Minibinder variants against XkdI

The target was the phage-like element PBSX protein XkdI from Bacillus subtilis.

Target sequence: MKIAGLKQLNTALKEAASGGFSRQASRWLEECGQDFLEIVQSELISTQTIDTEKLLSSFEKGAEDNLWIVQSGGLSLEVGTQLDYASFLNDGHWTSKQDVRWVPGRFQGSRFIYDPAASTGMALKRKWIPGTGYWDHALLLYEQLFEKSLESKLRQWLKKL

Starting binder sequence: VLVITKKPSRRKRKRKRRSRKTLPILLRISFDPDALTLSATRIYYDDDYVDEETVTYIISESQ

Co-folded model of the target and the binder:
């Protein structure tokens, strides 16, 4: 019955603040967070350049620089990393903020020798470093799985009532 | 029958406060039992702004 199923669900969800279902919802969010971070790590491996081991490790729960913040009695979870280059690797970045930078120095043959005291120099154009998209790819994959996970959990919760 | 309805994503953009030193990348997952909604918010940063993009799933009764 449509009405009976919704009534049972409403009762179970209101009881979530009373302890029992709050713990079940919190466990589900922890599972979601863990699953997402594992997908991020998988995407980082498949799209990453050399030398991203520190970033990879930062997506493990409890690791250095890992973000795992539980709020609202377990009904809100934030997961990610505090490493400042994580977003630049995903999105891409410019090599400098300015389109052109003056670099003081002089040419010795074909080589440029940096010299901050020089009155001569060269104009250095910035370059765009393309992003890997590892985080965005992980989000897309996770979105496809998230709806199935929610459906499965709703069925489980209704069964327990 | 219960139906899960996915709402279109929403973006918010806020100017960064100067005191923030780290630029974390994170996903926020939250559940509101009163509204029967589940939200997934991606949070990312650029030089001047914090962007949030939220996808919302609503649990409702089918007609």
């Amino acid at each position: 019955m449509k009405i009976a199923g919704l009534k049972q669900l409403n009762t179970a969800l209101k009881e979530a603040a009373s302890g029992g279902f709050s713990r079940q919802a919190s466990r589900w969010l922890e599972e979601c967070g863990q699953d997402f971070l594992e997908i991020v790590q998988s995407e980082l491996i498949s799209t990453q350049t050399i030398d991203t081991e520190k970033l990879l490790s930062s997506f493990e729960k409890g690791a250095e620089d890992n973000l795992w913040i539980v709020q609202s009695g377990g009904l809100s979870l934030e997961v990610g990393t505090q490493l400042d280059y994580a977003s630049f690797l995903n999105d891409g970045h410019w090599t400098s903020k300015q389109d052109v930078r003056w670099v003081p120095g002089r040419f010795q043959g074909s080589r440029f020798i940096y010299d901050p005291a020089a009155s001569t120099g060269m104009a250095l154009k910035r370059k765009w470093i393309p992003g890997t998209g590892y985080w965005d790819h992980a989000l897309l994959l996770y979105e496809q799985l998230f709806e199935k996970s929610l459906e499965s959990k709703l069925r489980q919760w209704l069964k327990k009532l | 029958v219960l139906v899960i309805t996915k709402k279109p994503s929403r973006r918010k953009r806020k100017r960064k406060r100067r005191s923030r030193k780290t630029l974390p990348i994170l996903l926020r997952i939250s559940f509101d039992p009163d509204a029967l909604t589940l939200s997934a918010t991606r949070i990312y940063y650029d030089d001047d702004y914090v962007d949030e993009e939220t996808v919302t799933y609503i649990i409702s009764e089918s007609q």

All structures and all gains or losses in binding were computed predictions, and none was checked by experiment.

Trial 1 introduced L23→K into the starting binder, and the predicted effect was positive. In this loop, leucine had only grazed target L83 and D84, and lysine did the same while also brushing target S87. A charged side chain may suit such a lightly engaged position better than a hydrophobic one, although the contacts offered no clear explanation. This variant became the incumbent, the design on which further mutations were made.

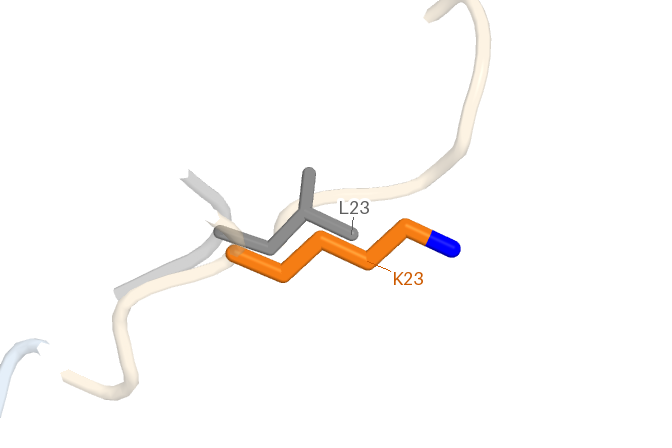
L23→K is shown with the old side chain in gray and the new one in orange; target residues, blue in close-ups, are too distant to appear here. Here and below, any dashes link polar atoms that lie close in one sampled model; some don't hold up in repeat predictions, and the text doesn't count them.

Trial 2, I29→A/F31→S, was strongly disfavored by the calculation. Both positions lay in binder strand 3, whose backbone paired with target L77 and L75. Binder I29 had rested against target L29 and C32, and binder F31 against target F21 and A25. The variant could not be placed reliably on the target, so its contacts were uncertain. Stripping both hydrophobic side chains probably left the strand poorly anchored.

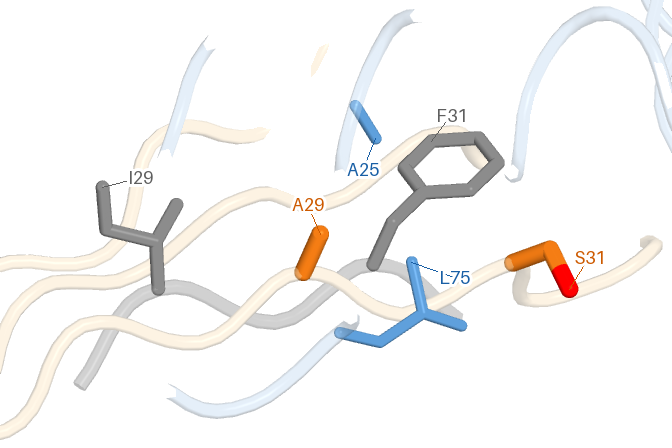
I29→A/F31→S is shown near target A25 and L75, with the old binder superimposed on the new pose.

In trial 3, A40→L/V55→T had a slightly positive predicted effect. Binder A40, in strand 4, had made no consistent contact, whereas leucine reached the aromatic rings of Y142 and F146 on a target helix. Binder position 55, in strand 5, only skimmed target E143 with either side chain. The added hydrophobic packing was a plausible cause, but the mutations were not tested separately. Both were carried forward.

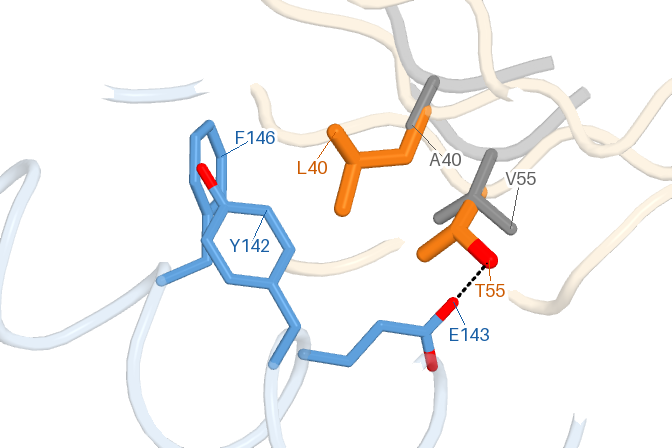
A40→L/V55→T is shown with target Y142, E143 and F146.

The calculation disfavored L27→I/I59→F in trial 4. In strand 3, isoleucine kept the backbone hydrogen bond to target V79 and the contacts with F36 and W135, but exchanged target L139 and Y142 for packing against V79. In strand 5, phenylalanine added target W28 and L150 to the existing L154 contact, while binder L2 and I4 lost some packing. Isoleucine's shorter reach or crowding by the new ring could have been responsible.

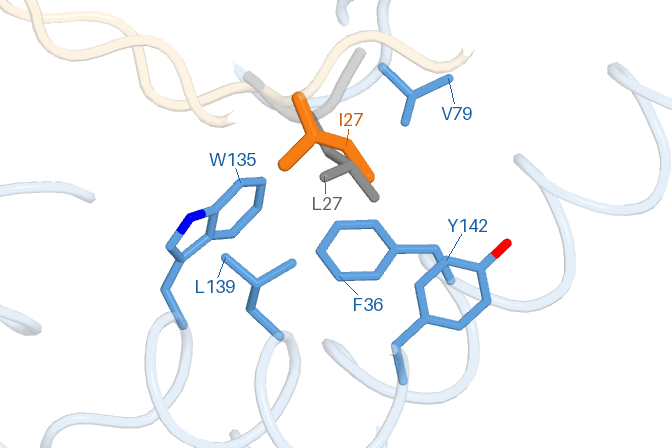
L27→I is shown among target F36, V79, W135, L139 and Y142.

Trial 5 combined T22→H/R28→Y, with a negative predicted effect. Histidine settled against target D84, which the loop threonine had scarcely reached. In strand 3, tyrosine still lay against target E78 but replaced arginine's salt bridge with a hydrogen bond. Binder K23 also lost a main-chain hydrogen bond to target D84. Giving up the charge pair was a likely cost, though a contribution from histidine could not be excluded.

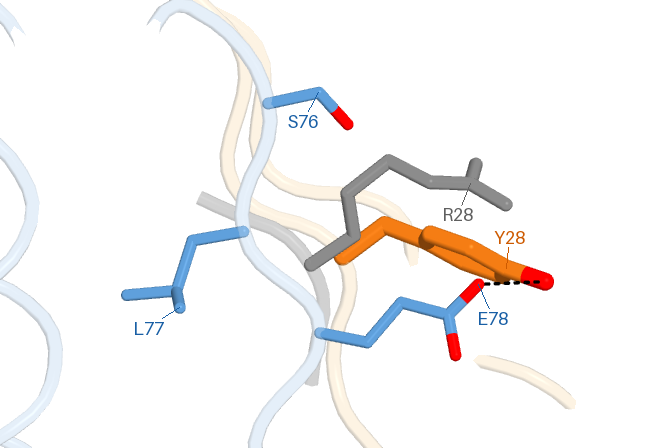
R28→Y is shown beside target S76, L77 and E78.

For T22→S, in trial 6, the predicted effect was essentially neutral. Threonine had lightly touched target Q82 and D84, and serine grazed only D84. The missing methyl group apparently mattered little at this peripheral loop position, and the incumbent was retained.

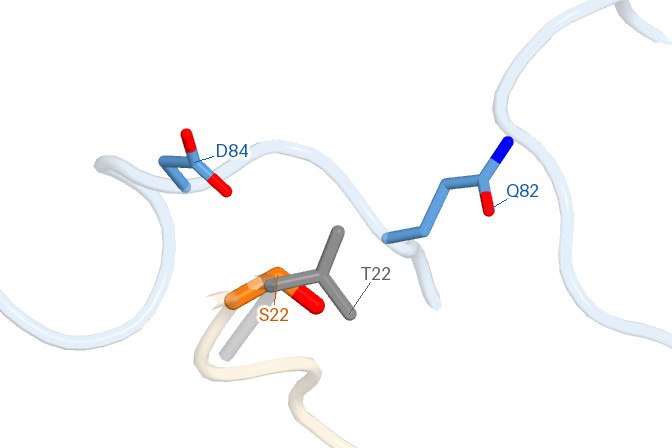
T22→S is shown with target Q82 and D84.

Trial 7 made K23→F/L40→V, a pair that the calculation disfavored. In the incumbent, binder K23 had made its main-chain hydrogen bond to target D84 and leaned on target F88, whereas phenylalanine found no stable partner. Valine at binder position 40 kept target F146 but fell short of Y142. Either an unengaged aromatic ring or reduced coverage of the target helix could have explained the result.

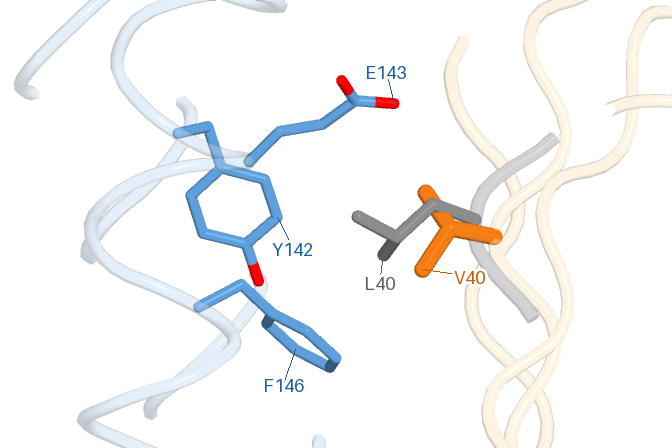
L40→V is shown with target Y142, E143 and F146.

In trial 8, P33→S left predicted binding about the same. The proline, in the loop after strand 3, had contacted target L13 and L75, and serine kept only L13. Neighboring binder D34 gained a salt bridge to target K14, which may have offset the lost packing. The mutation was not kept.

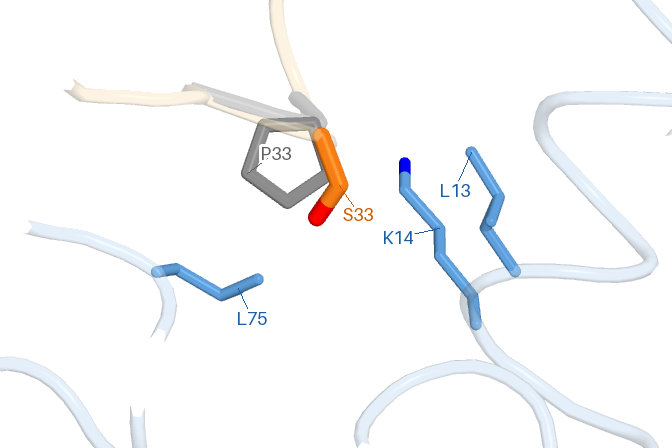
P33→S is shown near target L13, K14 and L75.

Trial 9 tested R28→V alone, and the predicted effect was slightly negative. Valine still touched target E78 but could not pair with its charge. As in trial 5, binder L26 also lost contact with target E78, and binder K23 lost its bond to target D84. Together, the two trials suggested a modest benefit from a positive side chain opposite this glutamate.

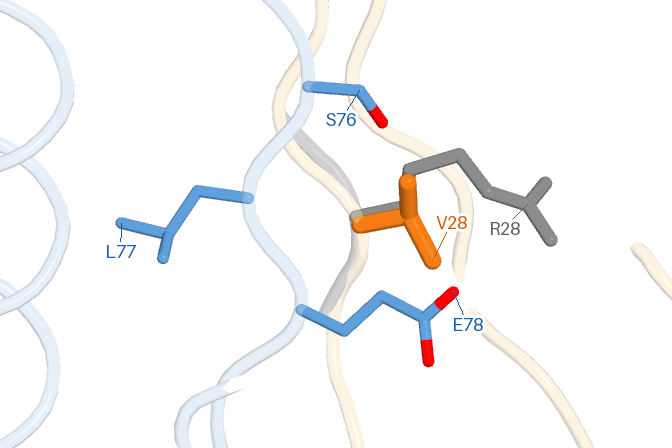
R28→V is shown beside target S76, L77 and E78.

I29→A/L40→F, in trial 10, was disfavored by the calculation. Alanine preserved the backbone hydrogen bond to target L77 but gave up the contact with target C32. Phenylalanine met the same target residues as leucine had, Y142 and F146, so its extra bulk brought no new partner. The penalty could have come from the lost packing, a poorer fit of the ring, or both.

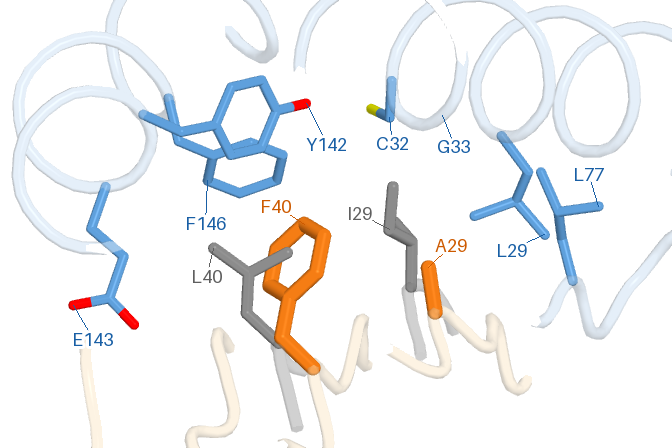
I29→A/L40→F is shown with target residues including C32, L77, Y142 and F146.

Trial 11 made L38→A in strand 4, and the calculation favored it. Leucine had contacted target W28, F146 and L150, and alanine kept F146 and L150. Meanwhile, binder F31 gained packing against target W28 and W157, and binder I29 against target F146. The smaller side chain may have given these strand 3 residues room to settle onto the target helices. This variant became the incumbent.

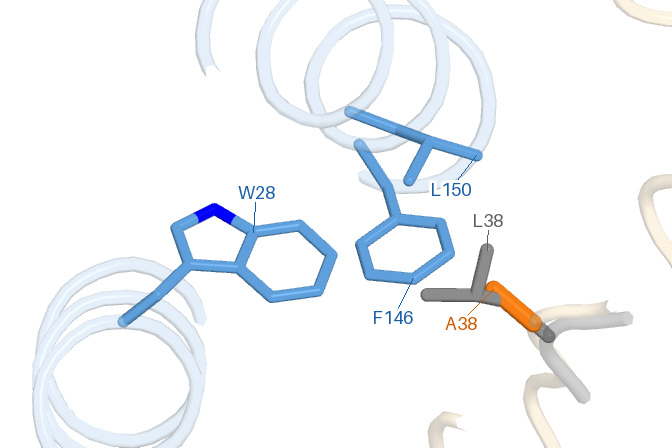
L38→A is shown with target W28, F146 and L150.

In trial 12, the predicted effect of I29→A/A38→L was negative. Alanine at binder position 29 lost target C32 and F146, keeping only its backbone bond to L77. The restored leucine regained target W28, while binder F31 lost target W28 and W157. This mirrored trial 11 and fitted the idea that leucine competed with binder F31 for space, although the share due to I29→A was unresolved.

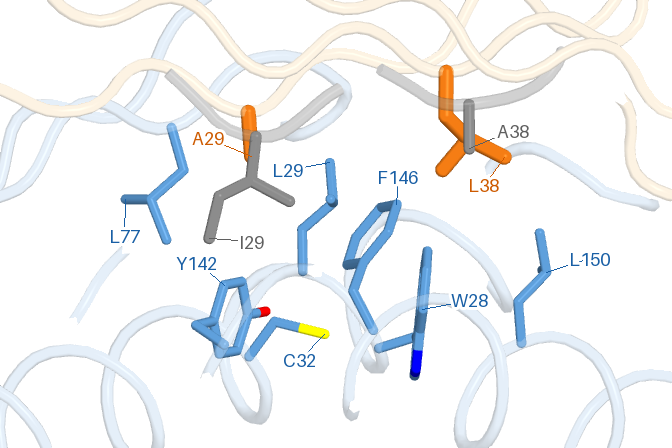
I29→A/A38→L is shown with target residues including W28, C32, L77, F146 and L150.

Trial 13, I29→A/L36→V, came out roughly neutral in the calculation. Alanine again lost target C32 and F146 while preserving the backbone pairing. In strand 4, valine contacted target L13 where leucine had met target L6 and N10. Either valine compensated, or the binder's I29 side chain mattered less than the earlier pairs had suggested. The incumbent stayed in place.

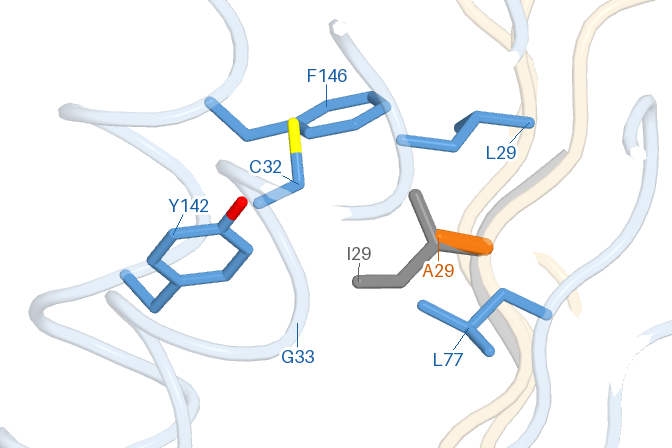
I29→A is shown among target L29, C32, G33, L77, Y142 and F146.

Trial 14 introduced F31→Y, with no appreciable predicted change. Tyrosine preserved the backbone hydrogen bond to target L75 and the packing against target W28 and W157. It also reached target L13 and A25, while binder L36 lost target L6 and N10. The site appeared to accept either aromatic ring, and phenylalanine was retained.

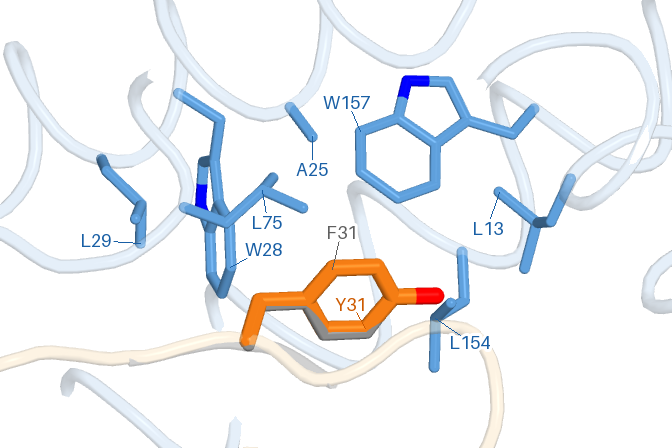
F31→Y is shown with target residues including L13, A25, W28, L75 and W157.

The best design overall was the incumbent from trial 11, carrying L23→K/L38→A/A40→L/V55→T. The calculation strongly favored it over the starting binder, and its interface was modelled with confidence.

Final binder sequence: VLVITKKPSRRKRKRKRRSRKTKPILLRISFDPDALTASLTRIYYDDDYVDEETTTYIISESQ

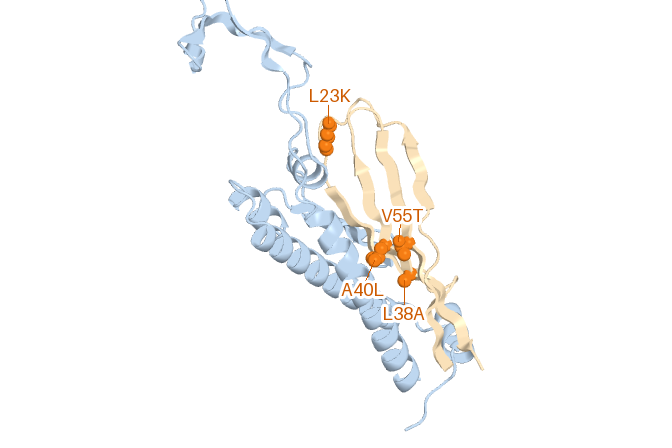
The whole final complex is shown with the target in pale blue, the binder in pale orange and the side chains that differ from the start as orange spheres.

Overall, the predictions favored a binder that paired with the target's strand, with binder I25, L27, I29 and F31 making backbone hydrogen bonds to target T81, V79, L77 and L75. Their hydrophobic side chains met the target helices, notably leucine at binder position 27 against target F36, W135 and L139, and phenylalanine or tyrosine at 31 against target W28 and W157. Alongside them, the calculation preferred a small alanine at binder position 38 and, on evidence from paired mutations only, leucine at 40 against target Y142 and F146. It also preferred lysine to leucine at binder position 23, and arginine at 28 opposite target E78. Binder K6 and R42 formed salt bridges with target E143 and D136 but were never varied.

The predictions argued against leucine at binder position 38, against removing the charge at 28 and, most strongly, against shrinking 29 and 31 together. Isoleucine at 27, valine at 40 and phenylalanine at 23, 40 or 59 appeared only in disfavored pairs, so each warranted caution without being individually shown to weaken predicted binding.